Interviewer: The target is a DUF6527 family protein from an unclassified Paenibacillus, possibly just one domain of it: MILHPIEWSAGEKAWRFFCPGCKQFHPIVEGQWQFNGDMERPTFSPSLLVGAGTNEVCHSFIVDGKIQYLSDCFHELAGSTVDMPHSERKGMK

The starting design is an 80-residue minibinder: MLTLKIKDLGNGRVLFIIEDENGEVVYKVIVDKEYADKVEKAAKEAVEKYNNSDADELLLFQITMVDGRLIVGYSVEKLQ

Structure prediction before any mutation:
């Protein structure tokens, strides 16, 4: 699965996906981003900004099942585009 | 059992660390002080929920921003 459903904080519906740049899962809270509804080729808008105001910023666009990293990402994949990985519910594999 | 550690770095930034019972780091971040109160509130809630849950839970804790709104939260997910 690319997107895994999760319950966020106070019972909100959300997704988690694996970010290969951060090597951790990122959340996308339902209703805060627009979602094209495609579980195989997800598009979310606007951009996803993880770690704003921290030392570990990961800024990306999620388009057609790809992560388009902006140049301000703290990690090695900054400025590149990668396919969103498939992961098992227990993690990668 | 997770433990939250918070250290004011004295330079307008705050260190947050969540560790497991073996002392392994589960989450670690340095946060600008203007966001630190919101991060602390969410981190305390996350650790409390995890520590009151069944064994073999997964904690996802994260800071995101959308349209200038800071979203700090967590998920405690049962491993299968």
């Amino acid at each position: 699965m690319i997107l895994h459903p999760i319950e966020w904080s106070a019972g909100e519906k959300a997704w988690r996906f694996f970010c290969p740049g951060c090597k951790q899962f990122h959340p996308i809270v339902e209703g805060q981003w627009q979602f094209n509804g495609d579980m195989e080729r997800p598009t979310f808008s606007p951009s996803l900004l993880v770690g704003a105001g921290t030392n570990e910023v990961c800024h990306s666009f999620i388009v057609d099942g790809k992560i388009q990293y902006l140049s301000d990402c703290f990690h090695e994949l900054a400025g590149s585009t990668v396919d969103m990985p498939h992961s098992e519910r227990k993690g990668m594999k | 059992m997770l433990t939250l550690k918070i250290k004011d770095l004295g330079n307008g930034r705050v260190l947050f660390i969540i560790e497991d019972e073996n002392g392994e780091v589960v989450y670690k971040v340095i946060v600008d002080k203007e966001y630190a109160d919101k991060v602390e509130k969410a981190a305390k809630e996350a650790v409390e929920k995890y520590n009151n849950s069944d064994a073999d839970e997964l904690l996802l804790f994260q800071i995101t921003m959308v349209d200038g709104r800071l979203i700090v939260g967590y998920s405690v997910e049962k491993l299968q």

Where does it sit?

Designer: Binder residues 63 and 65 pair backbones with target Gly51 and Leu49, and binder residues 30 and 32 with the target loop from Gly53 to Asn55. Binder Tyr74, Ser75 and Glu77 lie along target Ile6 to Ser9. Between these stretches the target offers nonpolar side chains, including Trp8, Phe25, Pro27, Trp33 and Val50. All structures and binding outcomes here are computed, and none is measured.

Interviewer: The first substitution in the binder is Gln80 to Tyr, at a terminal residue that only grazes target Arg89 and Lys90. How does it look for binding?

Designer: Unremarkable, with predicted binding unchanged. Tyrosine grazes the same pair, so its ring seems to find little to rest on. The starting design remains the running best.

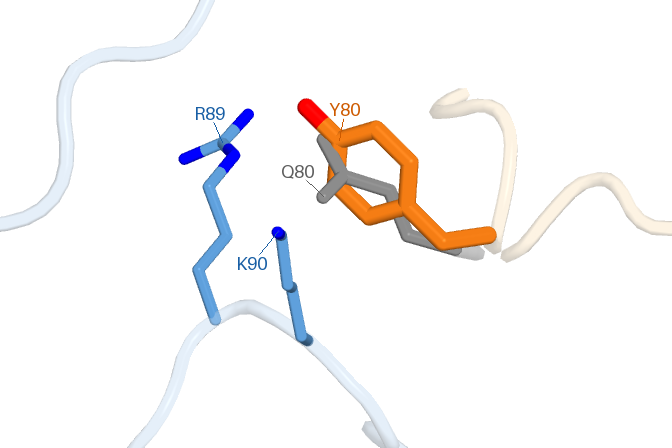
Gln80 to Tyr beside target Arg89 and Lys90, with the old side chain gray, the new one orange and target residues blue. Throughout, dashed lines are the polar contacts of just the one model drawn; the text follows the consensus of the predictions, so the two can differ.

Interviewer: Next come Lys49 to Glu, Gln62 to Tyr and Gly73 to Arg. Lys49 brushes target Glu7 and Ser9, Gln62 rests on target Pro27 and Val50, and Gly73 brushes target Trp8 and Ser9. Would this variant be predicted to bind less well than the running best?

Designer: Yes, less well, and it is dropped. The binder has no reliable modelled placement. Two bulkier side chains might crowd the interface, or the new acid might repel target Glu7, but these possibilities cannot be separated.

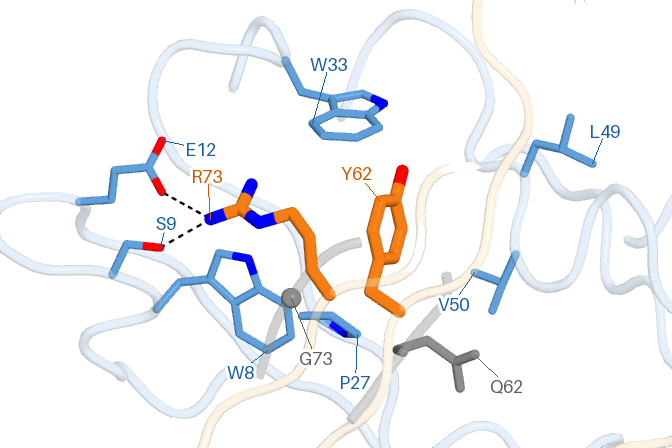
Gln62 to Tyr and Gly73 to Arg, with target Trp8, Ser9, Pro27 and Val50.

Interviewer: Take Leu60 to Ile, Asp67 to Lys and Gln80 to Asn. Leu60 lies against target Trp8, Arg16 and Phe25, while Asp67 skims target Pro46 and Gln80 the target's tail. Is predicted binding tighter or looser?

Designer: Neither, so none is kept. Isoleucine, similarly nonpolar, covers the same three residues. Lys67 only skims target Gln32, and Asn80 makes no lasting contact.

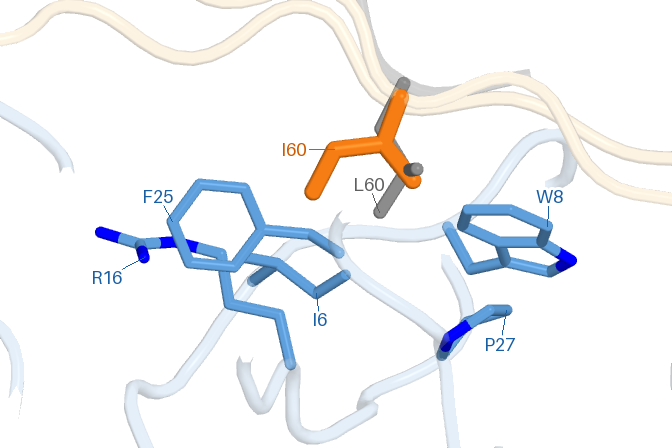
Leu60 to Ile among target Trp8, Arg16 and Phe25.

Interviewer: Arg13 lightly touches target Thr54 and Asn55. How does Arg13 to Asn look?

Designer: Predicted binding holds level, and the running best stands. The shorter asparagine has no steady partner, suggesting that the arginine's light touch adds little.

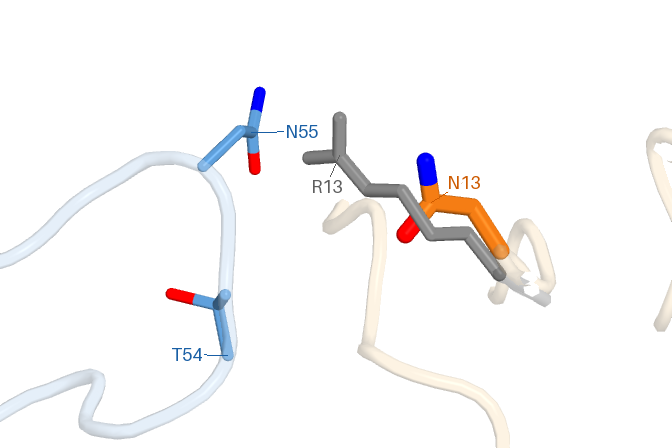
Arg13 to Asn near target Thr54 and Asn55.

Interviewer: Gln80 to Glu puts an acid where glutamine grazes target Arg89 and Lys90. Would the model have it binding less well?

Designer: No, about as well, and it is set aside. Despite the positive charges nearby, glutamate forms no lasting contact. The chain end may be too mobile to hold a salt bridge.

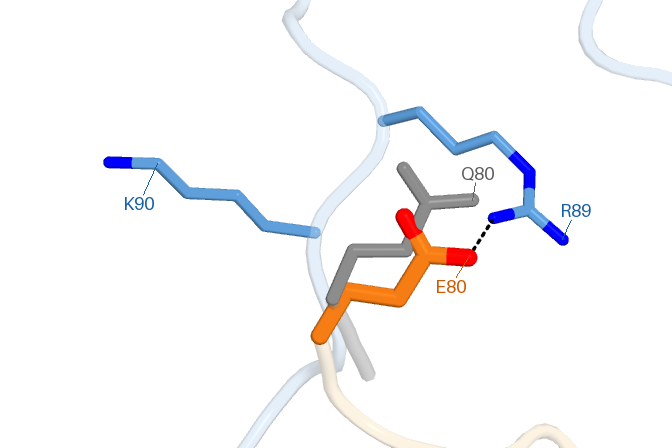
Gln80 to Glu near target Arg89 and Lys90.

Interviewer: Ile63, in a loop, shares a backbone hydrogen bond with target Gly51. With Ile63 to Pro, is binding expected to be tighter or looser?

Designer: Tighter, making this the running best. Pro63 pairs with the backbones of both target Gly51 and Ala52 and packs against target Thr54. Proline restricts backbone rotation, so it may hold the loop in a shape suited to pairing. Binder Asp56 also gains a backbone bond to target Met92, although binder Leu60 leaves target Trp8 and Phe25.

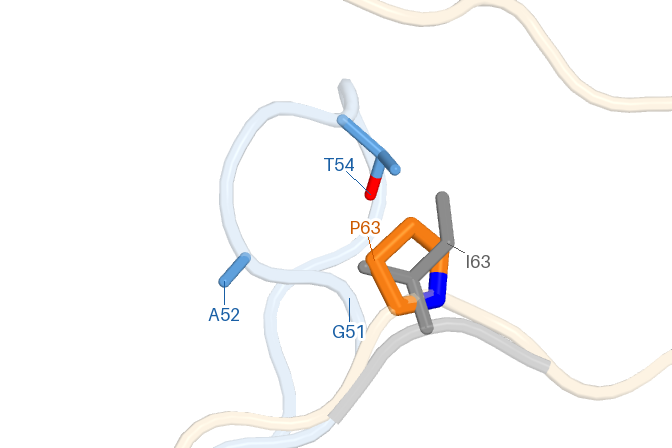
Ile63 to Pro beside target Gly51, Ala52 and Thr54.

Interviewer: Met65 pairs backbones with target Leu49 and lies against both it and target Ala52. How does Met65 to Arg look?

Designer: Unremarkable, with no predicted change, so methionine stays. Arginine loses Ala52 but keeps the bond and packing with Leu49, probably because its long stem can stand in for methionine's.

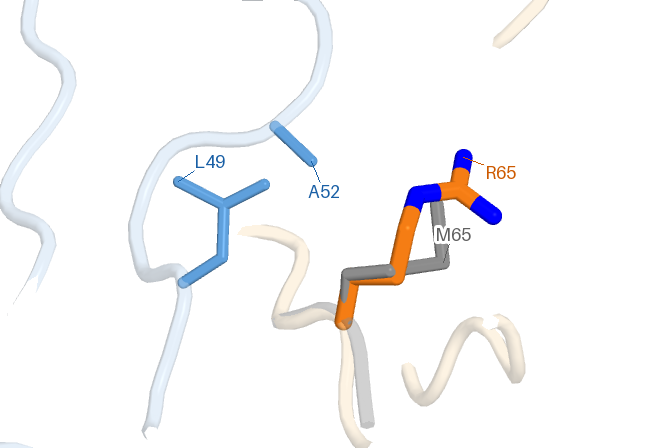
Met65 to Arg beside target Leu49 and Ala52.

Interviewer: This round combines Tyr27 to Arg, Asp32 to Ser and Asp67 to Lys. Tyr27 has no steady partner, Asp32 packs and pairs backbones with target Gly53, and Asp67 skims target Pro46. Would predicted binding fall?

Designer: No, it would improve, and all three carry forward. Arg27 brushes target Met92, Ser32 stays against Gly53 without the backbone bond, and Lys67 settles on Pro46. The binder also becomes less negative, which might help near target Glu56, but no single substitution can take the credit.

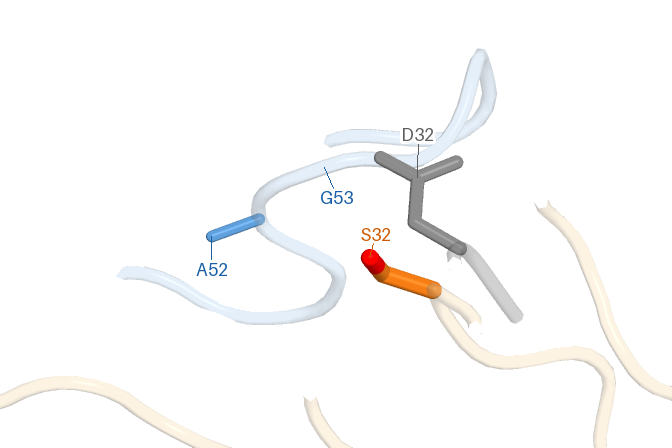
Asp32 to Ser beside target Ala52 and Gly53.

Interviewer: Now Arg27 to Tyr, Gln62 to Leu, Met65 to Glu and Leu79 to Asp. In that order, the old residues touch target Met92 lightly, Val50, Leu49, and Arg89 through Gly91. Tighter or looser in the prediction?

Designer: Looser, so they are discarded. Tyr27 has no steady partner, while Leu62 and Glu65 keep the old contacts and add target Gly51 and Ala52 respectively. Asp79 only skims target Gly91 and Met92. Losing leucine's packing on that tail is one plausible cost, and placing an acid against nonpolar Leu49 is another.

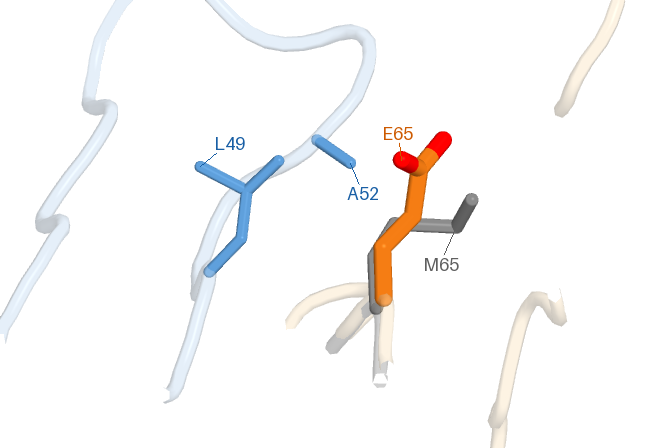
Met65 to Glu beside target Leu49 and Ala52.

Interviewer: How about Gly12 to Asp, Val25 to Ile and Thr64 to Leu? Only Thr64 has steady contacts, with target Trp33 and Val50.

Designer: Predicted binding is unchanged, and the running best stands. Residues 12 and 25 remain uninvolved. Leu64 additionally reaches target Pro27 and Leu48, but binder Val66 and Ile71 lose contacts with target Gln32 and Trp33 respectively, perhaps cancelling the gain.

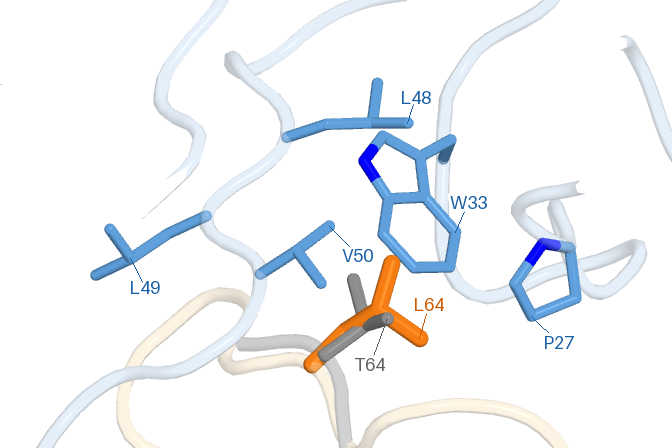
Thr64 to Leu among target Pro27, Trp33, Leu48 and Val50.

Interviewer: Next are Arg13 to Ser, Lys49 to Leu and Glu57 to Gln. Arg13 now rests on target Thr54, while Lys49 and Glu57 form salt bridges with target Glu7 and Arg16 respectively. Would this be expected to bind less well?

Designer: No, better, and it becomes the running best. Ser13 skims target Gly53 and Thr54, Leu49 of the binder has no steady partner, and Gln57 hydrogen-bonds to the backbone of target Lys90. Both salt bridges are gone. Exposed ion pairs often add little because water competes for them, though that doesn't explain the gain.

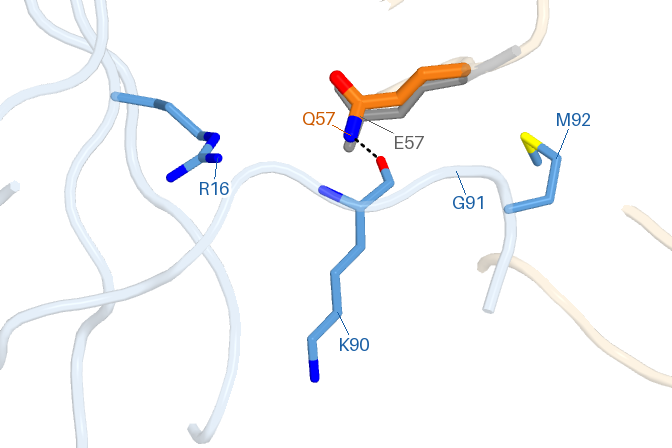
Glu57 to Gln with target Arg16, Lys90, Gly91 and Met92.

Interviewer: Ile71 nestles against target Trp8, Gln32 and Trp33. Does Ile71 to Phe tighten or loosen predicted binding?

Designer: It loosens it, so isoleucine stays. The ring keeps Trp8 and Gln32 but trades Trp33 for target Val29, and binder Thr64 loses target Leu48. A compact branched side chain seems to fit between the tryptophans better than a flat ring.

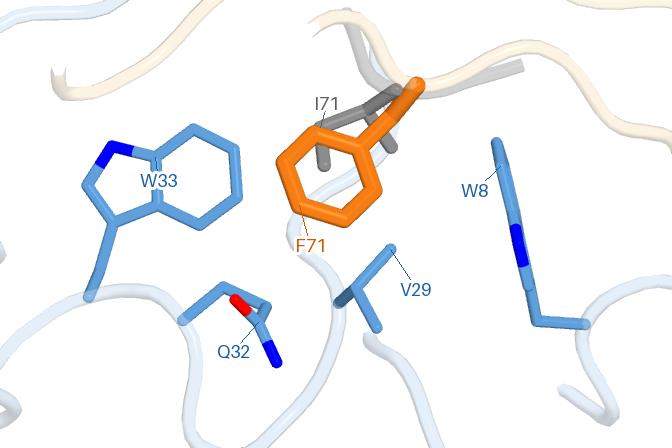
Ile71 to Phe among target Trp8, Val29, Gln32 and Trp33.

Interviewer: Consider Gln57 to Glu, Pro63 to Glu, Ile71 to His and Val76 to Ile. The old residues respectively bond to target Lys90, pair with target Gly51, pack by the two tryptophans and graze target Glu7. How does that look?

Designer: Very poor; predicted binding deteriorates sharply, and all are dropped. Glu57 and Ile76 have no steady partners. Glu63 bonds to Gly51, but the backbone pairing is gone, and His71 retains only target Gln32. Losing the proline and the tryptophan packing are likely costs, given the single substitutions at those positions.

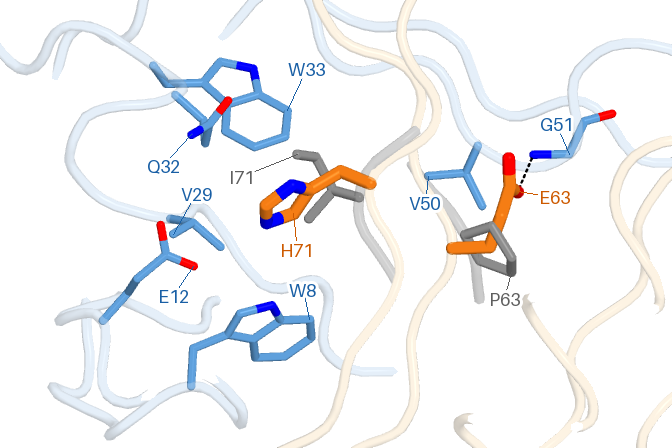
Ile71 to His and Pro63 to Glu, with target Trp8, Gln32, Trp33 and Gly51.

Interviewer: Then Leu2 to Gly, Tyr35 to Arg and Glu77 to Asp. Leu2 and Tyr35 brush target Met92 and Ala52 respectively. Glu77 lies on target Glu7 and forms a salt bridge with target Arg89. Would predicted binding be weaker?

Designer: Yes, far weaker, and the running best stands. Gly2 still brushes Met92, and Arg35 bonds to the backbone of Ala52. Asp77 bonds to the backbone of Glu7 but loses Arg89, leaving its charge close to Glu7's. That repulsion may contribute, though the other substitutions could too.

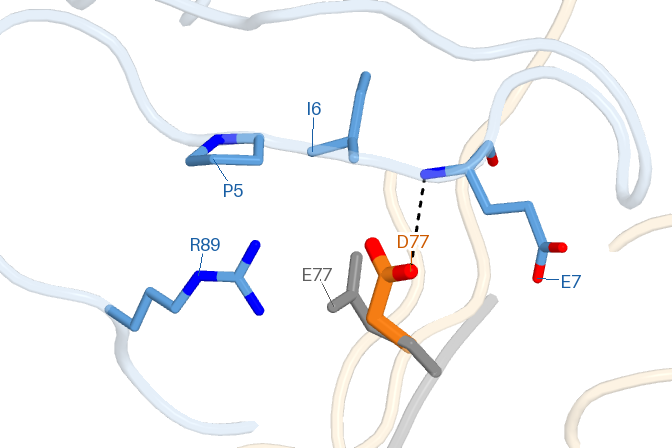
Glu77 to Asp near target Ile6, Glu7 and Arg89.

Interviewer: Tyr74 packs against target Ser9 and hydrogen-bonds to it through the backbone. Is Tyr74 to Ile predicted to bind more tightly or more loosely?

Designer: Much more loosely, so tyrosine stays. The hydrogen bonds survive, but the packing disappears, as do distant contacts with target Ile6, Lys90 and Met92. The ring may help seat this whole edge of the binder.

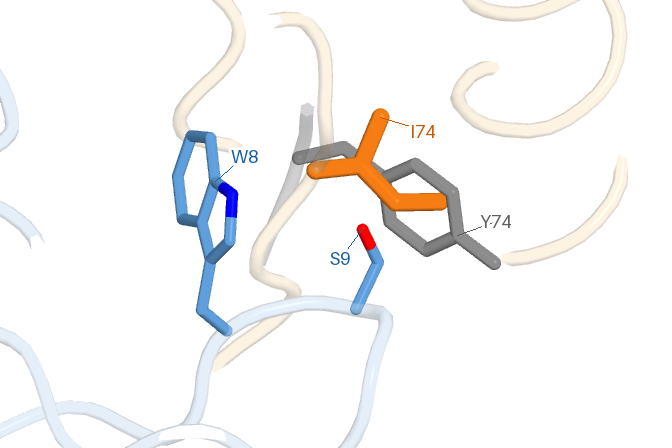
Tyr74 to Ile beside target Trp8 and Ser9.

Interviewer: How do Asp56 to Leu, Thr64 to Ile and Gly73 to Asn look? Asp56 pairs backbones with target Met92, Thr64 contacts target Trp33, Leu48 and Val50, and Gly73 grazes target Trp8 and Ser9.

Designer: Very poor; predicted binding drops steeply, no placement is reliable, and they are discarded. Both variants replacing Gly73 lose their placement, hinting that a side chain there crowds the target or strains the loop. Neither isolates that change, however.

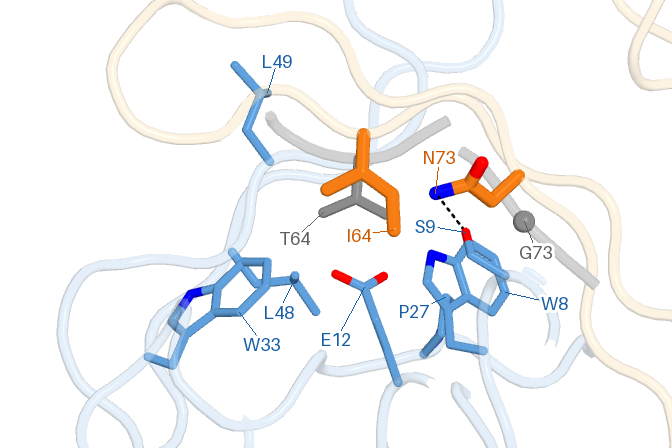
Thr64 to Ile and Gly73 to Asn, with target Trp8, Ser9, Trp33 and Leu48.

Interviewer: Take Glu21 to Asp, Leu60 to Ile, Phe61 to Leu and Thr64 to Leu. The first two have no steady contacts. Phe61 spans target Ile6, Trp8, Arg16 and Phe25 through Pro27, and Thr64 sits as before. Would this be expected to bind less well?

Designer: No, better, and it becomes the running best. Asp21, Ile60 and Leu61 have no steady partners, so the gain comes despite losing the ring's broad contact. Leu64 packs against target Pro27, Trp33 and Val50. Binder Arg27 gains a salt bridge with target Glu56, and binder Ile30 pairs backbones with target Asn55. The binder may be seated better, but the cause is unclear, since Ile60 and Leu64 each appeared earlier in combinations that gave no gain.

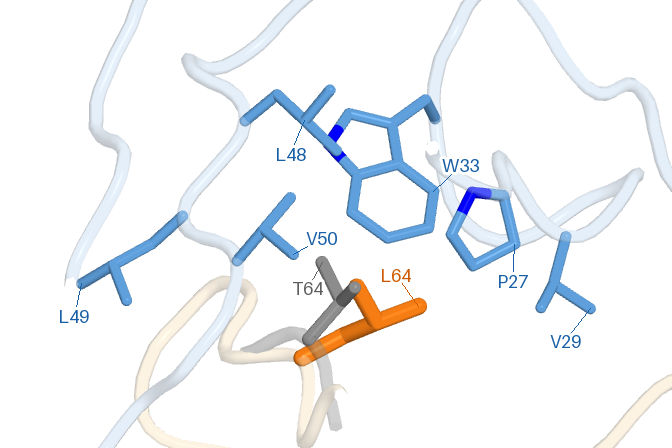
Thr64 to Leu among target Pro27, Trp33 and Val50.

Interviewer: Leu59 rests on target Phe25 and Pro27. With Leu59 to Tyr, is modelled binding tighter or looser?

Designer: Far looser, so leucine stays. Tyrosine keeps Pro27 but swaps Phe25 for target Trp8. Its larger, stiffer side chain probably cannot fit where leucine does.

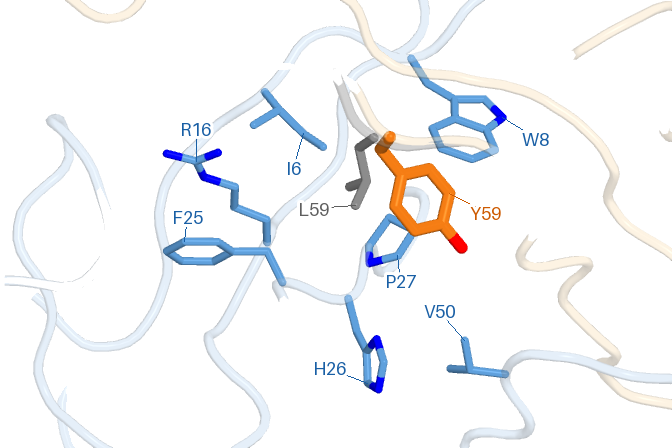
Leu59 to Tyr among target Trp8, Phe25 and Pro27.

Interviewer: Which design comes out best overall?

Designer: The one from round 17, predicted to bind far better than the start, with a confidently modelled interface: MLTLKIKDLGNGSVLFIIEDDNGEVVRKVIVSKEYADKVEKAAKEAVELYNNSDADQLLILQPLMVKGRLIVGYSVEKLQ

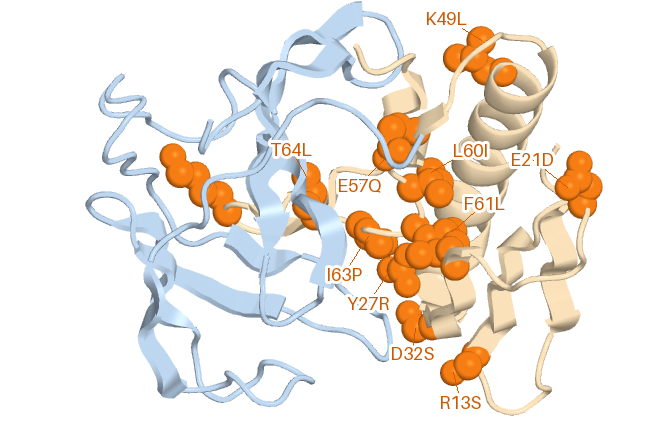
The final complex, with the target pale blue, the binder pale orange and side chains that differ from the start as orange spheres.

Interviewer: So what does this target want from a binder?

Designer: The predictions favor backbone pairing along the target's Leu49 to Asn55 stretch, supplied by binder residues 30, 32, 63 and 65, with proline at 63. They favor aliphatic side chains on the central nonpolar surface: binder Leu59 on target Phe25 and Pro27, binder Leu64 by target Trp33 and Val50, and binder Ile71 between the tryptophans. At the other edge they favor the ring of binder Tyr74 against target Ser9.

Less certainly, they favor keeping the binder's Gly73 small, its Glu77 long enough to reach target Arg89, its Leu79 on the target's tail and its Arg27 near target Glu56. Binder positions 13 and 80 look tolerant, and 65 accepts arginine. The changes to avoid, on these predictions, are aromatic rings at 59 or 71, trading away the ring at 74, and probably any side chain at 73.